The target is a DUF3599 family protein, and the sequence shown may be just one domain of it.

Target sequence: MSFQLPPIPEAILNTEVTITSNSGCDDFGNLLPDAINKSMFRYEFEKLVNKTQEGLNIRYIVNLFCNKLNFVVSEGDNVSFVIPDYCLIKGVVQSVSFPPNPDGSIHHFEIVVGEVTEHEL

Starting minibinder: SDEEVESVVEEIKENKKEVIEDIEDKTEEILEIIDEIYDELIDEVVEWYKKGKFTLRGFIELLRKKARELIEKLEDEN

Predicted structure:
């Protein structure tokens, strides 16, 4: 028996995230324009705590969730999004995964954004 | 928010309908198993929202757990 899990409800994918990919240079060394893509995601902050000789090392990453992506997202892409009335978040894509449904099809996408920084609006 | 939990519950209910439509053997026993699993899923999600403990990662993990339970119970009935 195979079936698909419920999708992530579109109503909770409530944050527009901008993902910017460096396009590099053409054959003549001219800079190509960056690719700028936007999509709706749900974000969740995750606190990473590591014990070191100096004490606790606390870091924050952001997990982004969506059902579908209409563009390629790669490690090293730049990520930004606004938390209304709070701050602008910036970070860099560390990984992309696409967990499956029981039938083997893609259920959703997850993007790990590492070592995010907060900026005043 | 109440709108978010209603949307999540609606998506779960729509998925339940799709699962029922895809089942070849719609005996009362099989439908009761599906009802029980989906009721448990909805109850846990609503409770998480009420307690302010909902995370999307936790929701996805719960979905996978319930899917495994459903598949196992349906295979045991056959």

All structures and binding effects here are computed estimates, which only experiments could confirm.

## Design 1: position 15

Changing the binder's asparagine 15 to threonine weakens predicted binding. From helix 1, Asn15 hydrogen bonds to the backbone of target Gln4 and rests against target Pro6. Threonine keeps the proline contact but loses the hydrogen bond, probably because its hydroxyl cannot reach as far as the amide. Elsewhere, binder Leu63 picks up target Leu5, while binder Arg64 loses its hydrogen bond to the backbone of target Pro100.

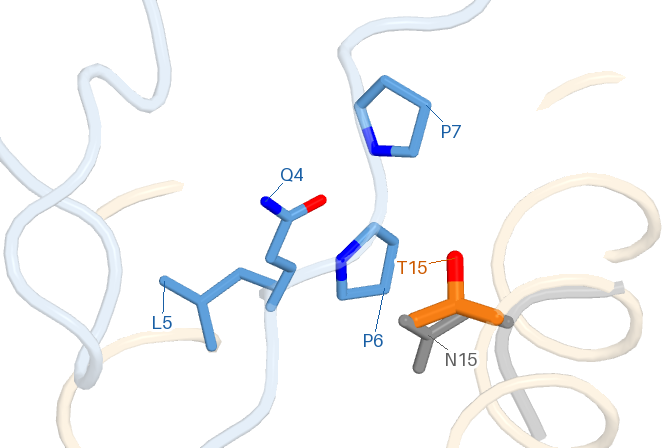
Asparagine 15 to threonine near target Gln4, Leu5, Pro6 and Pro7, with the old side chain gray, the new one orange and the target blue. Throughout, dashed lines are the polar contacts of just the one model drawn; the text goes by what most predictions agree on, which may be fewer bonds.

## Design 2: positions 23, 54 and 64

Isoleucine 23 to threonine, phenylalanine 54 to leucine and arginine 64 to glutamate together bring a large predicted loss. In the starting binder, the loop residues Ile23 and Phe54 touch target Met1 and Ile12 respectively, and Arg64 in helix 3 bonds to the target backbone. The edits shrink two hydrophobic side chains and replace a hydrogen bond donor with an acid. The variant cannot be placed reliably on the target, and the loss cannot be assigned to any one edit.

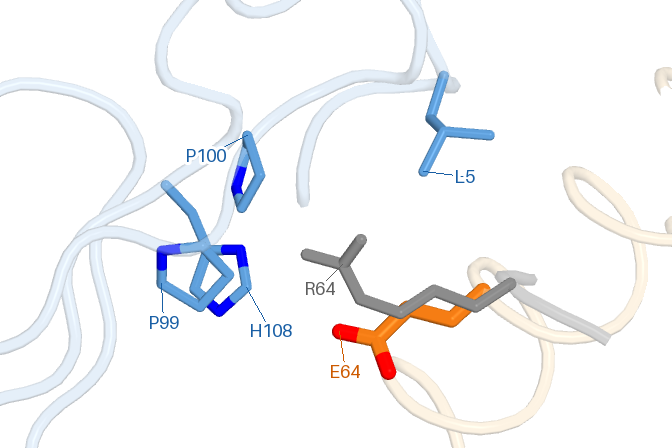
Arginine 64 to glutamate, with target Leu5, Pro99, Pro100 and His108.

## Design 3: position 19

Valine 19 to tyrosine is strongly disfavored by the calculation. Val19, in helix 1, lies against target Phe3, as do binder Ala67, Leu70 and Ile71. A much larger ring may not fit this shared hydrophobic cluster, though with no dependable model of the new complex, crowding is only a guess.

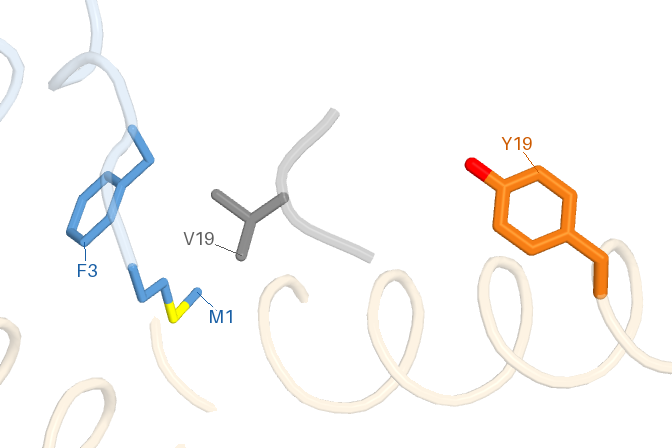
Valine 19 to tyrosine near target Met1 and Phe3, with the variant laid onto the earlier design's pose.

## Design 4: position 71

With isoleucine 71 changed to phenylalanine, predicted binding is much weaker. The new ring, in helix 3, keeps the contact with target Phe3 and also reaches target Pro102. Farther back along that helix, however, binder Arg57 leaves target Phe65 and Arg64 loses its backbone hydrogen bond. The extra bulk may shift how the helix sits.

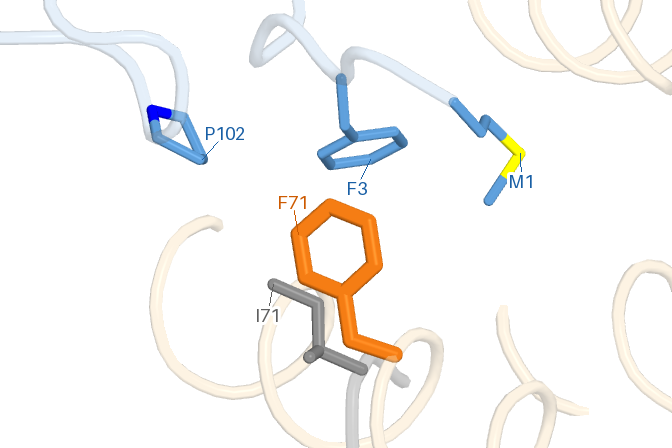
Isoleucine 71 to phenylalanine, with target Met1, Phe3 and Pro102.

## Design 5: positions 31, 60 and 68

The design combining leucine 31 to glutamate, isoleucine 60 to leucine and arginine 68 to isoleucine outperforms the starting binder in silico. Positions 31 and 68 make no lasting contact with the target before or after. In helix 3, Leu60 keeps the contacts with target Phe65 and His108 and adds target Ile8, perhaps because leucine branches farther from the backbone.

Binder Ser7, Asn15 and Leu56 also gain contacts, with target Pro9, Leu5 and Ile12 respectively. The Arg64 hydrogen bond disappears, so it seems dispensable. Leu60 offers the most visible explanation, but the edits are not tested separately. All three are carried forward as the running best.

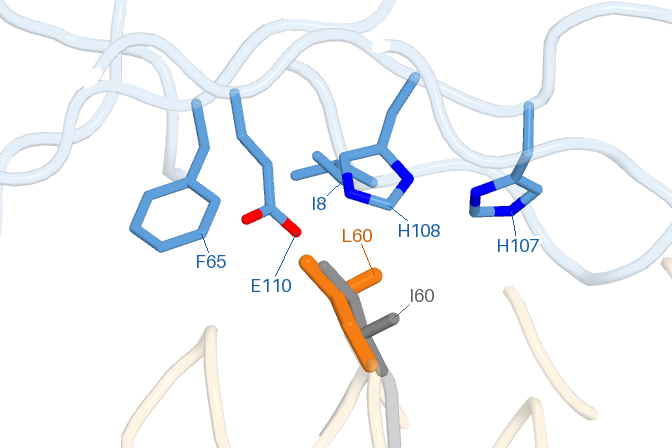
Isoleucine 60 to leucine, with target Ile8, Phe65, His107, His108 and Glu110.

## Design 6: position 49

Tyrosine 49 to isoleucine gives a predicted loss against the running best. Neither side chain at this helix 2 position holds a contact with the target, yet binder Ser7 loses target Pro9 and Leu60 loses target Ile8. The effect looks indirect: the tyrosine may help hold the binder's helices in position.

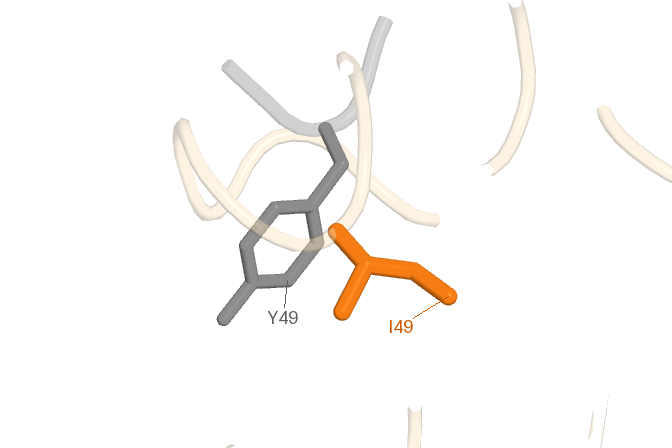
Tyrosine 49 to isoleucine, with no target residue close enough to be drawn.

## Design 7: position 71

Isoleucine 71 to phenylalanine, now made in the running best, underperforms in silico. The ring again touches target Phe3 and Pro102, but this time no other contacts change, so they do not explain the loss. Touching more of the target does not by itself improve the prediction.

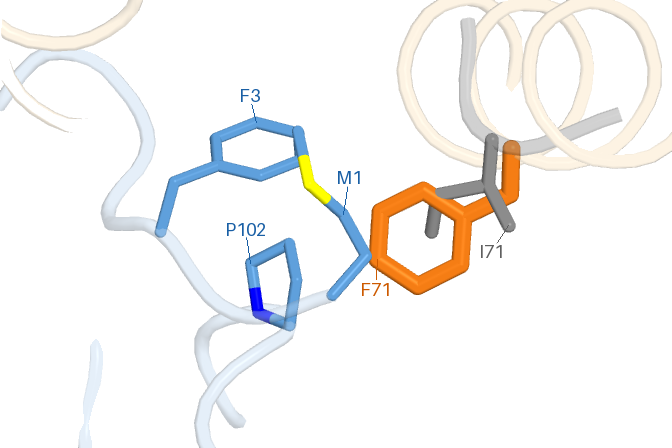
Isoleucine 71 to phenylalanine beside target Met1, Phe3 and Pro102.

## Design 8: position 56

Leucine 56 to threonine is predicted to weaken binding. Leu56, early in helix 3, nestles among target Ile8, Ile12, Arg42 and Phe65, while its backbone hydrogen bonds to target Glu44. Threonine keeps that bond and adds another to Glu44 through its side chain, but no longer reaches Ile12 or Arg42.

Among other shifts, binder Glu4 loses its salt bridge to target Arg42, while binder Phe54 and Phe59 move onto target Ile12 and Pro9. The new interactions apparently cannot replace leucine's hydrophobic bulk and the salt bridge.

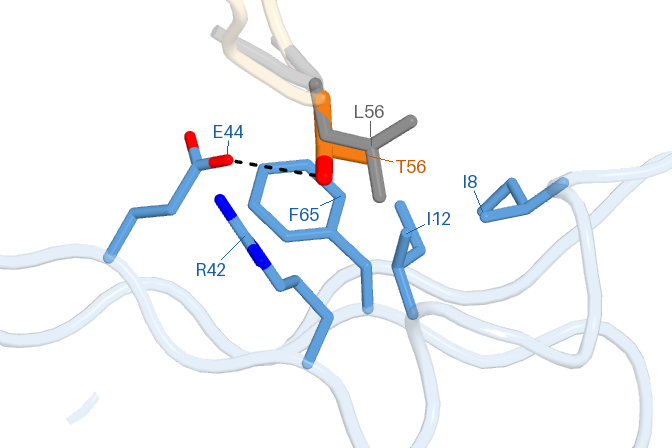
Leucine 56 to threonine among target Ile8, Ile12, Arg42, Glu44 and Phe65.

## Design 9: position 15

Replacing asparagine 15 with methionine produces a large predicted loss. Methionine stays against target Pro6 but gives up target Leu5, and it has no side-chain donor for the backbone of target Gln4. Binder Arg57 also loses a backbone hydrogen bond to target Glu44, although Ile71 gains target Pro102. Taken with the threonine result, this suggests the site needs a well-placed polar group more than hydrophobic length.

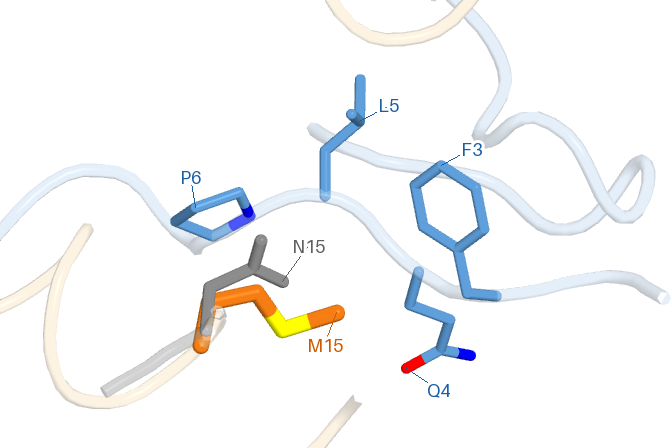
Asparagine 15 to methionine, with target Phe3, Gln4, Leu5 and Pro6.

## Design 10: positions 42, 56 and 71

Isoleucine 42 to glutamate, leucine 56 to threonine and isoleucine 71 to phenylalanine together make predicted binding much weaker. Binder position 42, in helix 2, stays clear of the target. Thr56 again trades target Ile12 and Arg42 for a hydrogen bond to Glu44, and the binder's Glu4 salt bridge goes. Phe71 now leaves target Phe3 and only grazes Met1. The edits at 56 and 71 are each disfavored alone, so their costs may add; the share due to Glu42 is unknown.

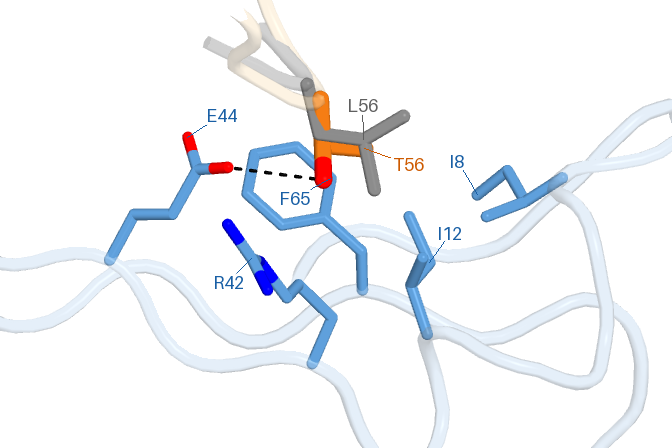
Leucine 56 to threonine in this combination, with target Ile8, Ile12, Arg42, Glu44 and Phe65.

## Design 11: positions 38, 42 and 49

The calculation strongly disfavors the combination of tyrosine 38 to phenylalanine, isoleucine 42 to glutamate and tyrosine 49 to isoleucine. All lie in helix 2, and none of the original residues stays in touch with the target. No convincing binding arrangement emerges for the variant. Adding a charge at a hydrophobic position while altering both tyrosines may disturb the binder's own packing, but the contacts cannot establish that.

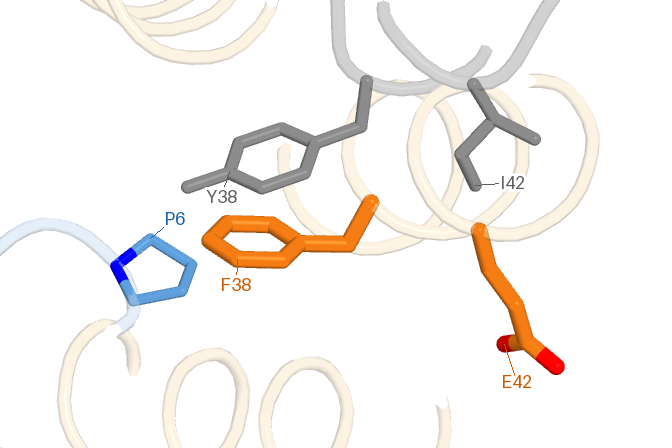
Tyrosine 38 to phenylalanine and isoleucine 42 to glutamate, with target Pro6.

## Design 12: positions 38, 42 and 56

A design carrying tyrosine 38 to phenylalanine, isoleucine 42 to glutamate and leucine 56 to threonine underperforms the running best in silico. Phe38 gains a contact with target Pro6, and Glu42 makes none. Thr56 behaves as before, and binder Glu4 loses both target Ile12 and its salt bridge to Arg42. The pattern resembles that of Thr56 alone. Because this complex can still be modelled, Phe38 and Glu42 do not by themselves seem to account for the previous design's lost pose.

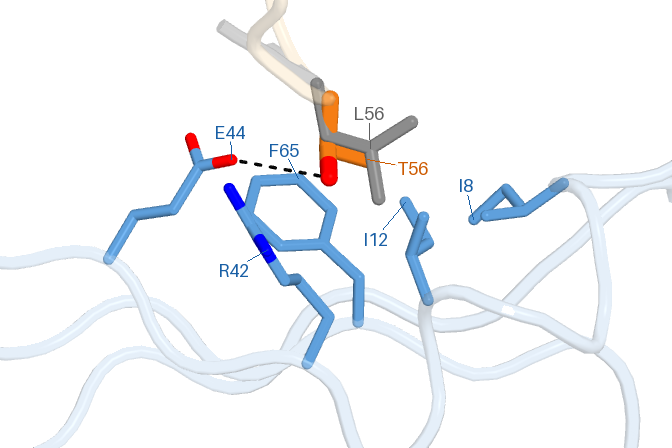
Leucine 56 to threonine, shown against target Ile8, Ile12, Arg42, Glu44 and Phe65.

## Design 13: position 15

Made in the running best, asparagine 15 to threonine gives a predicted loss. Threonine keeps its contacts with target Leu5 and Pro6, so the hydrogen bond to Gln4 is all this position surrenders. Binder Tyr38 bonds to that same stretch of backbone instead, apparently without compensating. This is the clearest hint that the asparagine's own hydrogen bond matters.

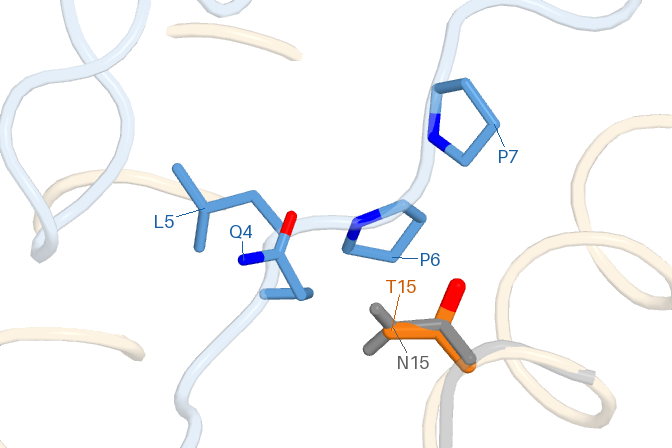
Asparagine 15 to threonine beside target Gln4, Leu5, Pro6 and Pro7.

## Design 14: position 59

Phenylalanine 59 to tyrosine is predicted to strengthen binding by a large margin. Phe59, in helix 3, has no persistent contact with the target, and Tyr59 only brushes target Pro6. The added hydroxyl might suit a partly exposed spot or steady the binder's fold, but no new hydrogen bond to the target appears, and the contacts leave the size of the gain unexplained. Tyr59 joins the running best.

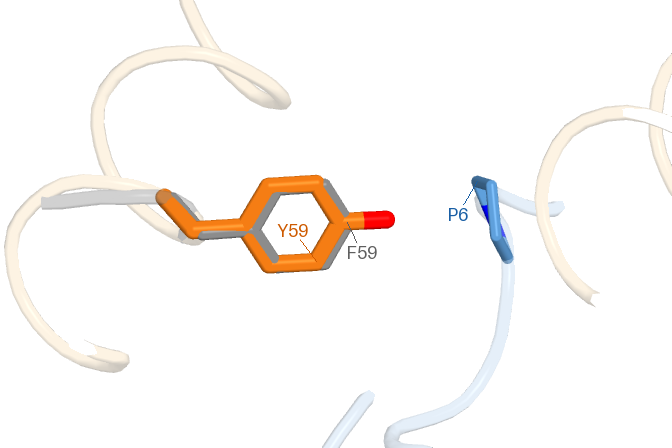
Phenylalanine 59 to tyrosine, with target Pro6.

## Design 15: position 60

Predicted binding is weaker when leucine 60 becomes phenylalanine. The ring keeps target Ile8, Phe65 and His108 and adds His107. Binder Arg57 gains a hydrogen bond to target Asn63 but loses its backbone bond to Glu44, while binder Ala67 and Ile71 come away from target Leu5 and Phe3. These losses on either side suggest that the ring props helix 3 slightly off the surface.

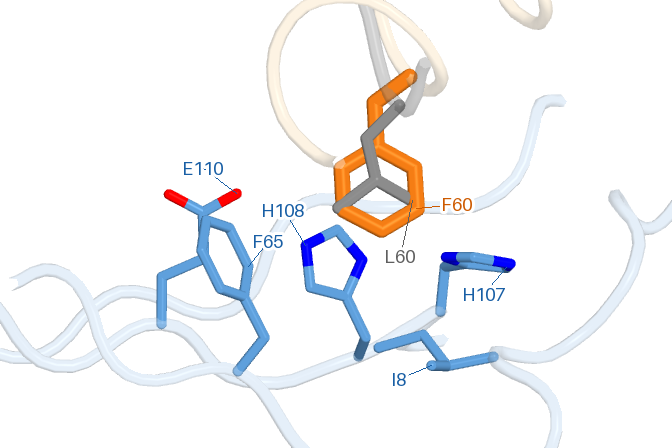
Leucine 60 to phenylalanine, with target Ile8, Phe65, His107, His108 and Glu110.

## Design 16: position 56

Leucine 56 to threonine, now alongside Tyr59, is strongly disfavored by the calculation. Threonine once more gains a bond to target Glu44 and lets go of Ile12 and Arg42. In helix 1, binder Glu4 loses its salt bridge, Ser7 loses target Pro9, and Glu11 shifts from target Pro7 to Glu10. The salt bridge and the Ser7 contact vanish in every Thr56 design, suggesting that leucine also helps seat helix 1.

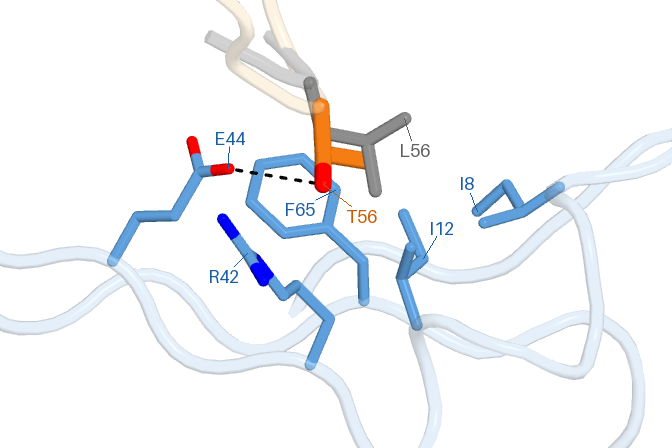
Leucine 56 to threonine in the Tyr59 design, with target Ile8, Ile12, Arg42, Glu44 and Phe65.

## The best design and what the target wants

Design 14 is the best overall, with a confidently modelled interface and a large predicted gain over the start. It carries leucine 31 to glutamate, phenylalanine 59 to tyrosine, isoleucine 60 to leucine and arginine 68 to isoleucine.

Final sequence: SDEEVESVVEEIKENKKEVIEDIEDKTEEIEEIIDEIYDELIDEVVEWYKKGKFTLRGYLELLRKKAIELIEKLEDEN

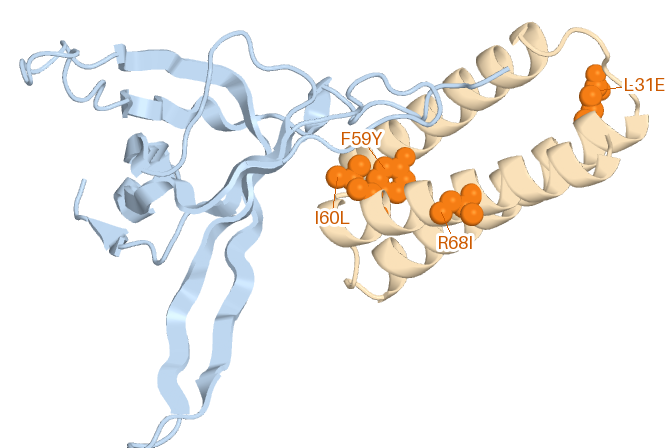
The whole final complex, with the target pale blue, the binder pale orange and the side chains that differ from the start as orange spheres.

The predictions favor a binder that holds the target's proline-rich N-terminal segment between helices 1 and 3, with helix 3 also covering the strands around target Phe65. Leucine suits binder positions 56 and 60, against target Ile8 and Phe65. Binder Val19, Ala67, Leu70 and Ile71 give target Phe3 a compact aliphatic surround. Asparagine is preferred at 15, probably for its bond to the target backbone, and tyrosine at 59, for reasons that remain unclear. The modelled salt bridges from binder Glu4 to target Arg42 and binder Arg57 to target Glu46 look worth keeping, though neither position is tested directly.

The calculations argue against aromatic rings at 19, 60 and 71, threonine or methionine at 15, and threonine at 56, even with its extra hydrogen bond. They also favor keeping Tyr49, although it lies off the interface.